The target is a zinc finger DksA/TraR C4-type domain-containing protein from Acidimicrobiales.

Target sequence: MSDAFAEKRSILEQEKALLLRRIDELTIGGEIDMDYDDDFADRAQVAGEVGENLTLANALGVQLRLVEKALVRMDEGTYGTCEVCTEPIEAERLNILPMTNHCIAHA

Starting minibinder sequence: SEEEVRENVAFLRRLMKAQVKRTREVLEEYMNEADRREFEEILRLIEEEEGLGGMIRLFLRLREFKDRALKNR

Predicted complex (target, then binder):
Amino acid sequence: MSDAFAEKRSILEQEKALLLRRIDELTIGGEIDMDYDDDFADRAQVAGEVGENLTLANALGVQLRLVEKALVRMDEGTYGTCEVCTEPIEAERLNILPMTNHCIAHA
Amino acid sequence: SEEEVRENVAFLRRLMKAQVKRTREVLEEYMNEADRREFEEILRLIEEEEGLGGMIRLFLRLREFKDRALKNR
Repeated sequence: MSDAFAEKRSILEQEKALLLRRIDELTIGGEIDMDYDDDFADRAQVAGEVGENLTLANALGVQLRLVEKALVRMDEGTYGTCEVCTEPIEAERLNILPMTNHCIAHA
Repeated sequence: SEEEVRENVAFLRRLMKAQVKRTREVLEEYMNEADRREFEEILRLIEEEEGLGGMIRLFLRLREFKDRALKNR
């Protein structure tokens, strides 16, 4: 049976998969592992790369949490309503931010 | 490594390009002049940015733009 949010669910599922895969690649299965060695230049290079990867993983993690929450709300029947005022979220807002939990007034 | 930086930049560029395509389709009729200038600036920077830090900031800038885009309607 079709529902009003089937396209948005598909978009969110695809985004979830992409984010999870990239985050896993950035964090080597969920953990940052830094090589220890005797070359100070190599240690500085590894630390810099870990910092940039962690920054990206954190940014993608924020997005992932919103996507996952939206999918849970679809399963629970609350997707598309504002968490603050319980009014419907504007259709055009859901079209550009399918993972949002807040209407325009409470964004 | 430089290869990893390029790969992560390319990933974000692809992700943002999909987002801006949908954003333009939805907001074409609603953007005021200031929002249109900001959106067009973001589009330009998506193609030009080569650094990972800058691309991450641009990713967040696009998200913030989308979050606020309809408040002035």

Every structure and binding effect described here was predicted by computation, not measured.

The first candidate was R22F/L70Y. The binder's R22, in helix 1, had hydrogen-bonded to the backbone of target N95, and its L70, in helix 3, had packed against target E92, R93 and I104. Predicted binding was greatly reduced. The binder adopted a different pose, in which neither aromatic residue held a lasting contact. The lost hydrogen bond or the added bulk may have been responsible.

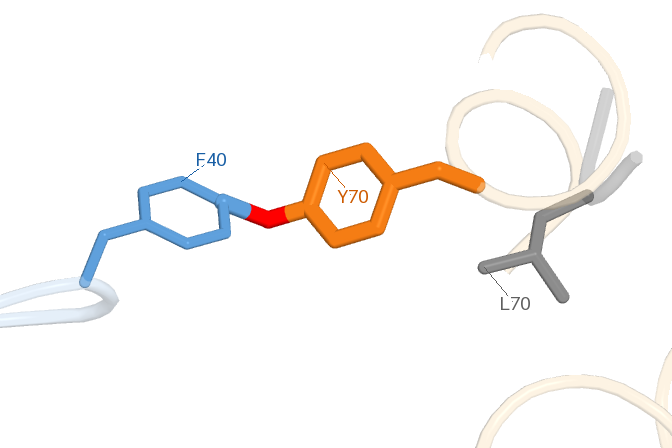
L70Y near target F40, with the old binder laid onto the new pose, the old side chain in gray, the new in orange and the target in blue. In every panel, a dashed line is a polar contact in that particular model; the text follows the consensus of the predictions, so the two can differ.

Y30E/K66I was also made from the starting design. Y30, in helix 1, had no stable contact, while K66, in helix 3, lay against target I96 and L97 and hydrogen-bonded to the I96 backbone. The pair was predicted to be beneficial and became the best design so far. I66 kept the packing without the hydrogen bond, and helix 1 gained contacts with target E15, L18 and L19. Since E30 sat near the like-charged target E92, the likelier source of the gain was a nonpolar side chain meeting a nonpolar patch.

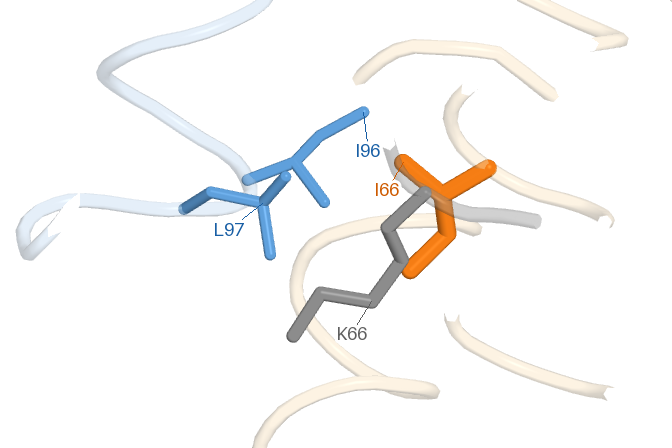
K66I with target I96 and L97.

R22M/L70D/K71W altered the binder's R22, now on target I96 and P98 and bonded to the I96 backbone, along with L70 and K71, which both touched target I104. It was expected to hurt badly, and no reliable pose emerged. Removing a hydrogen-bond donor and placing a charge against nonpolar residues were both plausible causes.

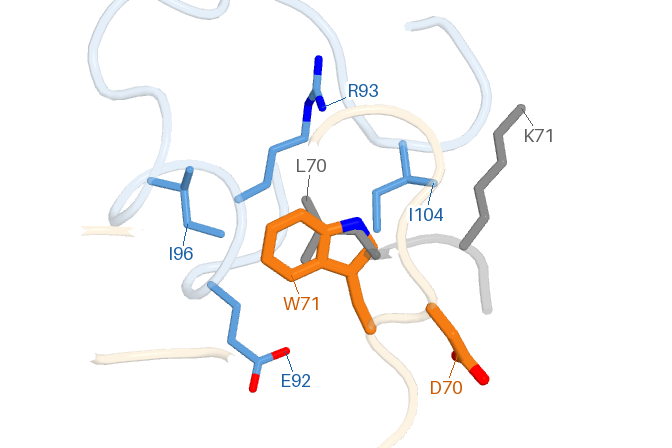
K71W and L70D laid onto the earlier pose, with target E92, R93, I96 and I104.

E4D/F11Y/L15I lay entirely in helix 1. E4 had been near target E31, F11 had packed against target L18, L19, R22 and L60, and L15 had touched target E15. The candidate was predicted to bind far worse. D4 and I15 made no lasting contacts, and Y11 lost target L19. A hydroxyl may have suited this leucine-rich site poorly, though its effect was not isolated.

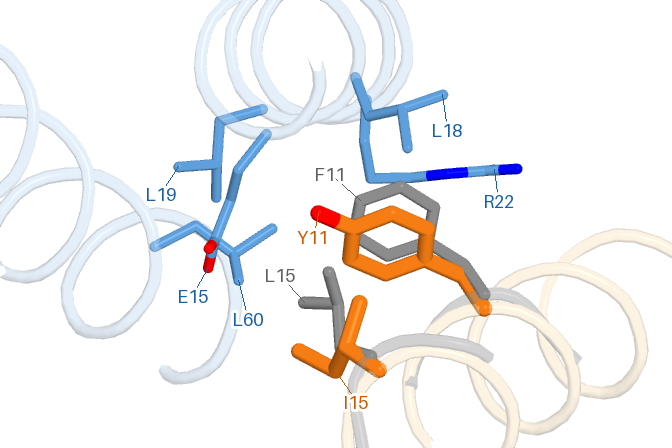
F11Y and L15I with target E15, L18, L19, R22 and L60.

In E4R/L12N/F59Y, E4 was replaced along with L12, which rested on target L56, and helix 3's F59, which grazed target Q63. This was expected to reduce affinity sharply. The pose shifted: R4 found no partner, N12 hydrogen-bonded to target R22, and Y59 reached target L19, R22, L60 and Q63. The binder's N8 and position 12 both left target L56, suggesting that the new contacts could not replace that packing.

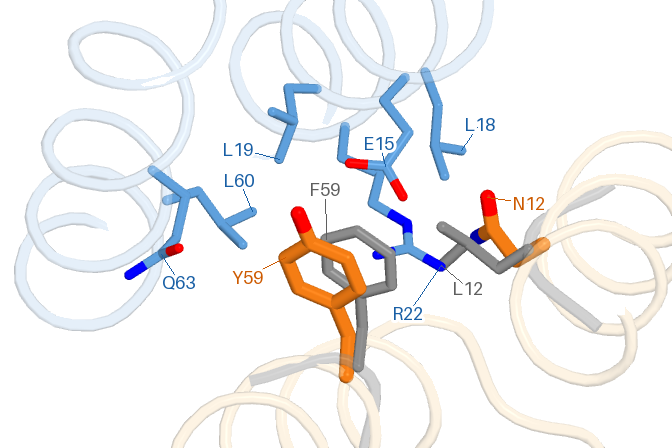
F59Y and L12N, with the old binder laid onto the new pose, beside target E15, L18, L19, R22, L60 and Q63.

E40Q/L60H/R63H changed E40 in helix 2 and L60 in helix 3, neither in steady contact, and R63, which hydrogen-bonded to target Q63 and packed on target L97. Predicted binding was improved, making this the best design so far. Q40 stayed off the interface, and H60 and H63 only brushed target A59 and Q63, respectively. Elsewhere, the binder's R22 gained a salt bridge to target E15, and F59 settled against target Q63. The benefit may have been indirect, and no single substitution could be credited.

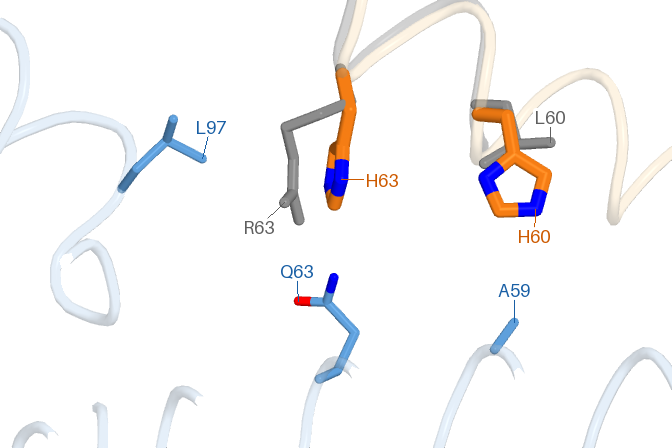
R63H and L60H with target A59, Q63 and L97.

E7W/L52M/I66M replaced helix 1's E7, near target E31, and two helix 3 residues: L52, on target E52 and L56, and I66, on target I96 and L97. It was predicted to be strongly deleterious. No dependable pose was found, so the cause was unclear, although flexible methionines may have fitted less well than the branched side chains.

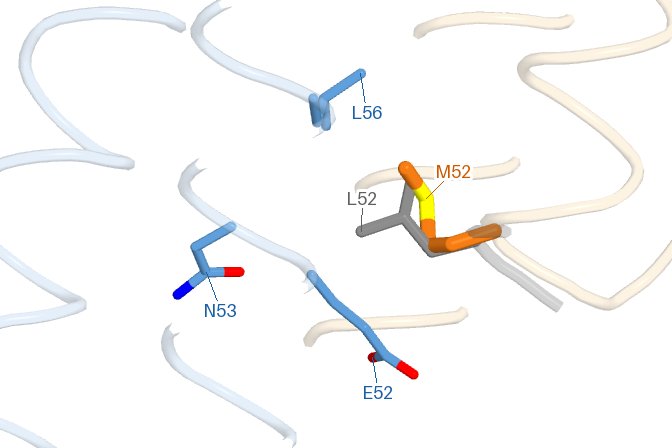
L52M with target E52, N53 and L56.

E30K/R73A involved two binder residues beside target E92: E30 shared its charge, and R73, in the terminal loop, formed a salt bridge with it. The pair was predicted to be neutral and was not kept. K30 took up a salt bridge with E92 while A73 lost contact, so the changes may have cancelled, or these charges may have mattered little.

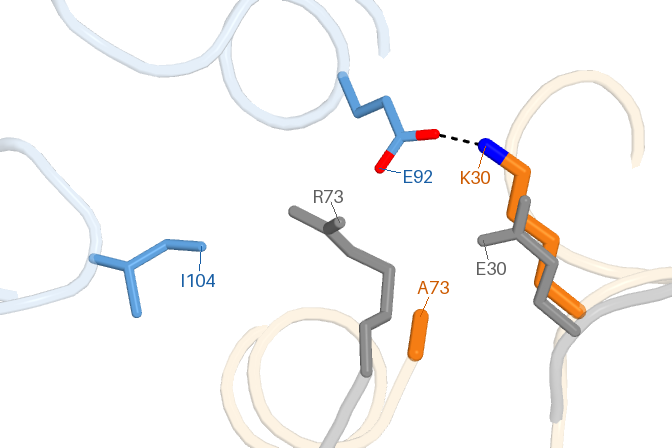
E30K and R73A with target E92 and I104.

F11W/L52M/I56M changed F11 in its leucine-rich site, L52 on target E52 and L56, and helix 3's I56 on target T55 and L56. It was expected to hurt considerably. W11 kept the same partners, but M52 lost target E52, M56 merely grazed target A59, and the binder's L12 came off target L56. Looser packing around that leucine was a likely cause, suggesting that shape mattered as well as hydrophobicity.

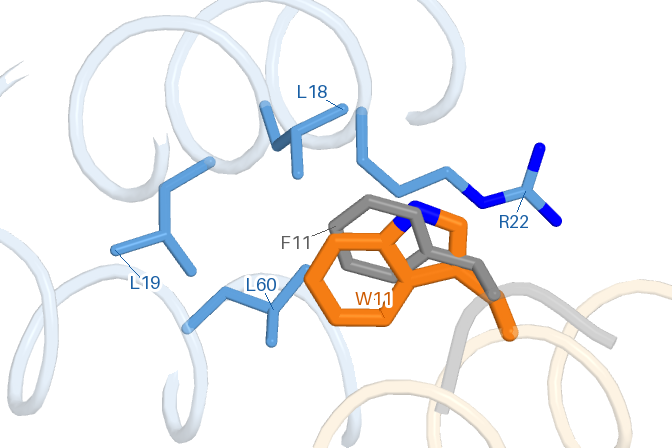
F11W with target L18, L19, R22 and L60.

Next came L15D/F59D/L70M. L15 had lightly touched target L19 and L60, F59 had rested on target Q63, and L70 on target R93 and I104. Predicted binding was much reduced. M70 kept its partners and added target E92, but D59 lost contact and D15 sat near the like-charged target E15. Acidic groups beside this largely nonpolar surface were probably costly.

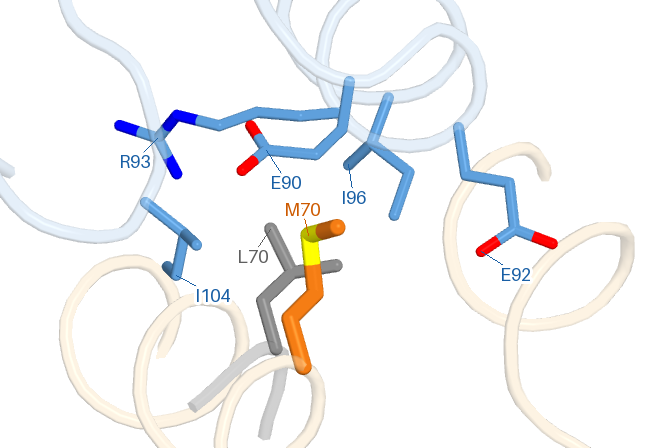
L70M with target E90, E92, R93, I96 and I104.

F11K/L12F/R73K altered F11 among the target's leucines, L12 on target L56, and R73 opposite target E92. The candidate was predicted to bind much worse. K73 preserved the salt bridge, and F12 packed on target L56 and L60. K11 paired with target E25 but abandoned L18, L19 and L60, so the salt bridge apparently did not repay the lost nonpolar packing.

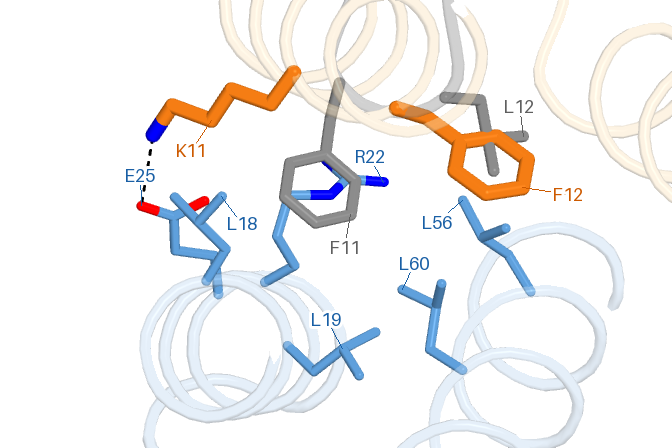
F11K and L12F with target L18, L19, R22, E25, L56 and L60.

R14L/E30T replaced helix 1's R14, which lay against target L18, and E30, near target E92. Predicted binding was essentially unchanged, and the pair was set aside. L14 only skimmed L18, and T30 had no stable partner. The salt bridge from the binder's R22 to target E15 also disappeared, suggesting that it was dispensable.

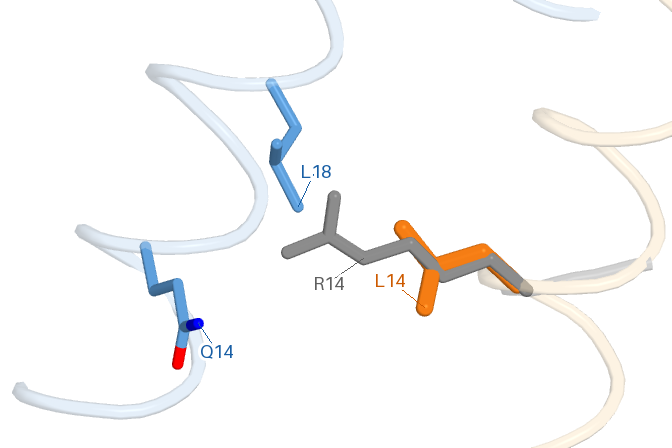
R14L with target Q14 and L18.

R14K/R73L revisited R14 on target L18 and R73 opposite target E92. It was expected neither to help nor to hurt, and was not carried forward. K14 lost contact and L73 hardly reached E92, which implied that neither arginine contributed much.

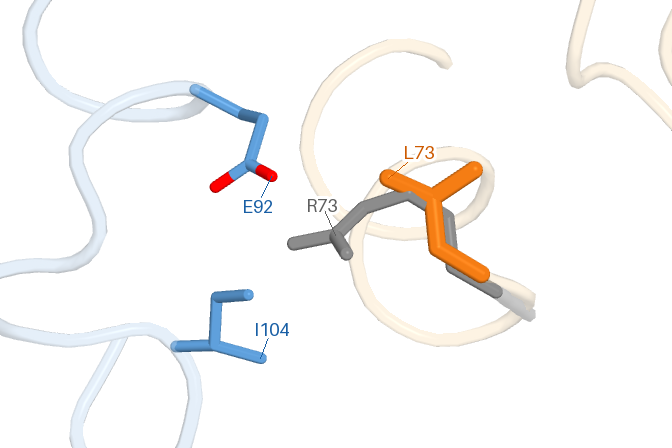
R73L with target E92 and I104.

In N8F/G53N, helix 1's N8 had hydrogen-bonded to target R22 and packed on target L56, while the backbone of helix 3's G53 had bonded to target E52. A large drop in affinity was predicted. F8 packed on target L56 and L60, but both hydrogen bonds were gone, and the binder's L12, L52 and I56 each lost packing. The larger side chains may have wedged this closely fitting region apart.

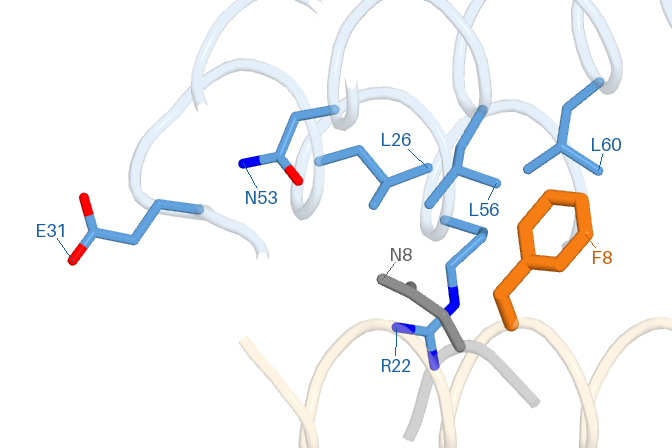
N8F with target R22, L26, E31, N53, L56 and L60.

R22D/G53H changed G53 again, together with the binder's R22, which paired with target E15, bonded to the I96 backbone and packed on I96 and P98. It was predicted to be highly deleterious. D22 only brushed target N95 and I96, and H53 grazed target E52 and T55 without the backbone bond. Aspartate lacks arginine's reach and donor groups, and position 53 may have had little room for a side chain.

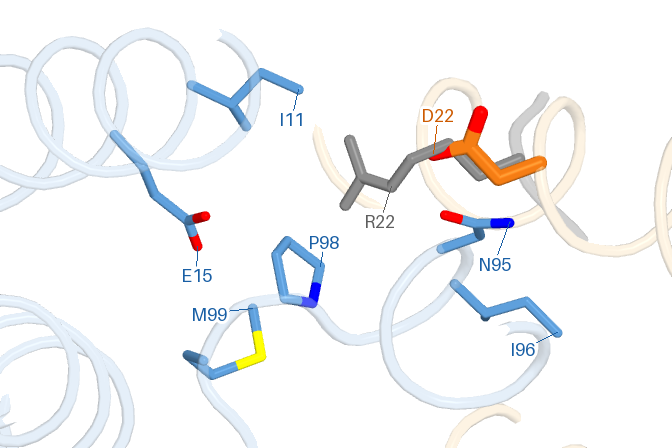
R22D with target I11, E15, N95, I96, P98 and M99.

F59S/D67E/R73V altered F59 on target Q63, helix 3's D67 in its salt bridge with target R93, and R73 opposite target E92. It was predicted to be neutral, leaving the best design so far in place. E67 kept the salt bridge, while S59 and V73 made no lasting contact. The ring at 59 thus seemed unnecessary, so its loss alone probably did not explain the L15D/F59D/L70M result.

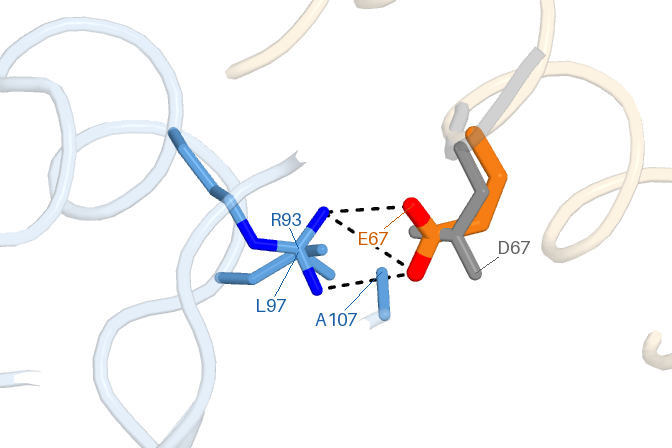
D67E with target R93, L97 and A107.

E4D/L15A shortened E4, near target E31 and E49, and L15, in slight contact with target L19 and L60. The candidate was predicted to bind about as well and was not adopted. D4 stayed against E31, and A15 lost contact. This tolerance pointed to F11Y, or possibly the branching of I15, as the problem in E4D/F11Y/L15I, although the background differed.

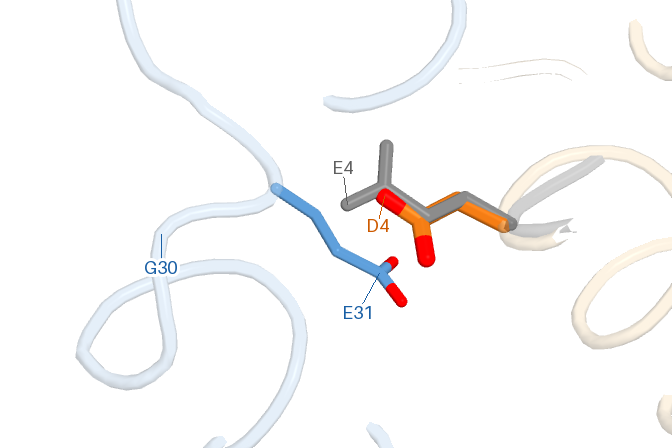
E4D with target G30 and E31.

R22E/L70M/K71D replaced the binder's R22 at target E15, I96 and P98, L70 on target R93 and I104, and K71 on target I104. It was expected to reduce affinity greatly. M70 and D71 kept their packing, but E22 retained only its contact with I96 and no hydrogen bond. Reversing this charge was a likely cause, though every substitution at 22 or 70 had come with others.

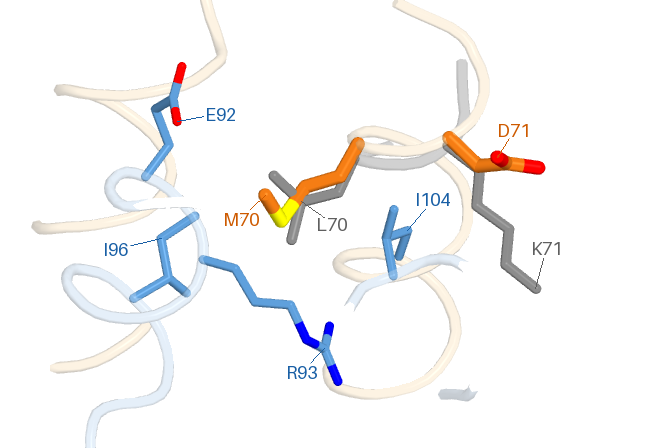
L70M and K71D with target E92, R93, I96 and I104.

E7M/F59L/D67S changed E7 near target E31, F59 on target Q63, and D67 opposite target R93. It was predicted to bind far worse, with no trustworthy pose. Because serine at 59 and glutamate at 67 had been tolerated, suspicion fell on losing the acid at 67 or on replacing E7.

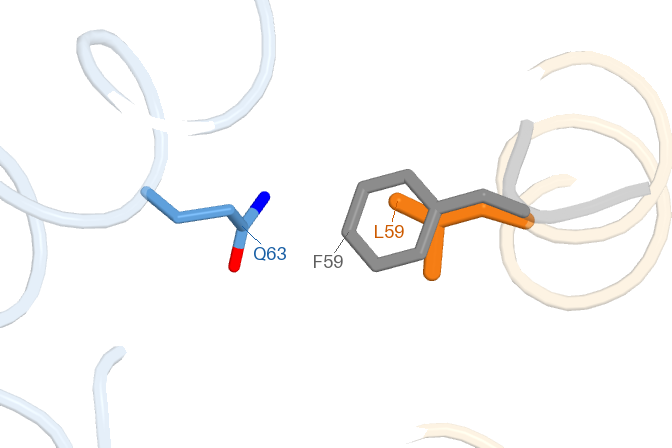
F59L laid onto the earlier pose, with target Q63.

The best design overall carried Y30E/E40Q/L60H/R63H/K66I. It was predicted to bind far better than the starting design, with a confidently modelled interface.

Final sequence: SEEEVRENVAFLRRLMKAQVKRTREVLEEEMNEADRREFQEILRLIEEEEGLGGMIRLFHRLHEFIDRALKNR

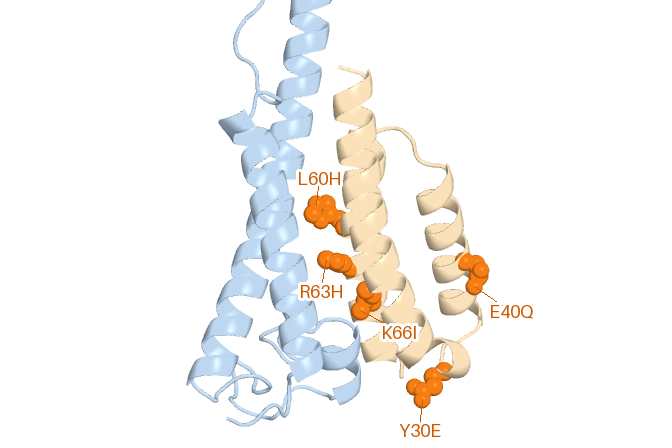
The final complex, with the target in pale blue, the binder in pale orange and side chains differing from the start as orange spheres.

The predictions favor a binder that covers two largely nonpolar areas of this target, although the grouped substitutions leave each position's role an inference. In the first, phenylalanine at binder position 11 meets target L18, L19 and L60, while binder L12, L52 and I56 surround target L56. Asparagine at 8 and glycine at 53 add hydrogen bonds with little bulk. In the second, binder V26, L27 and I66 cover target I96, and L70 and K71 meet target I104. Arginine at 22 donates a hydrogen bond to the target backbone, and an acid at 67 pairs with target R93.

Binder positions 14, 30 and 73 appear permissive, and 15 and 59 accepted small uncharged residues. The predictions argue against replacing the binder's R22 or F11, enlarging 8 or 53, putting methionine in place of the branched packing residues, or adding acids beside the nonpolar patches. They favor preserving close nonpolar packing over trading it for extra polar contacts.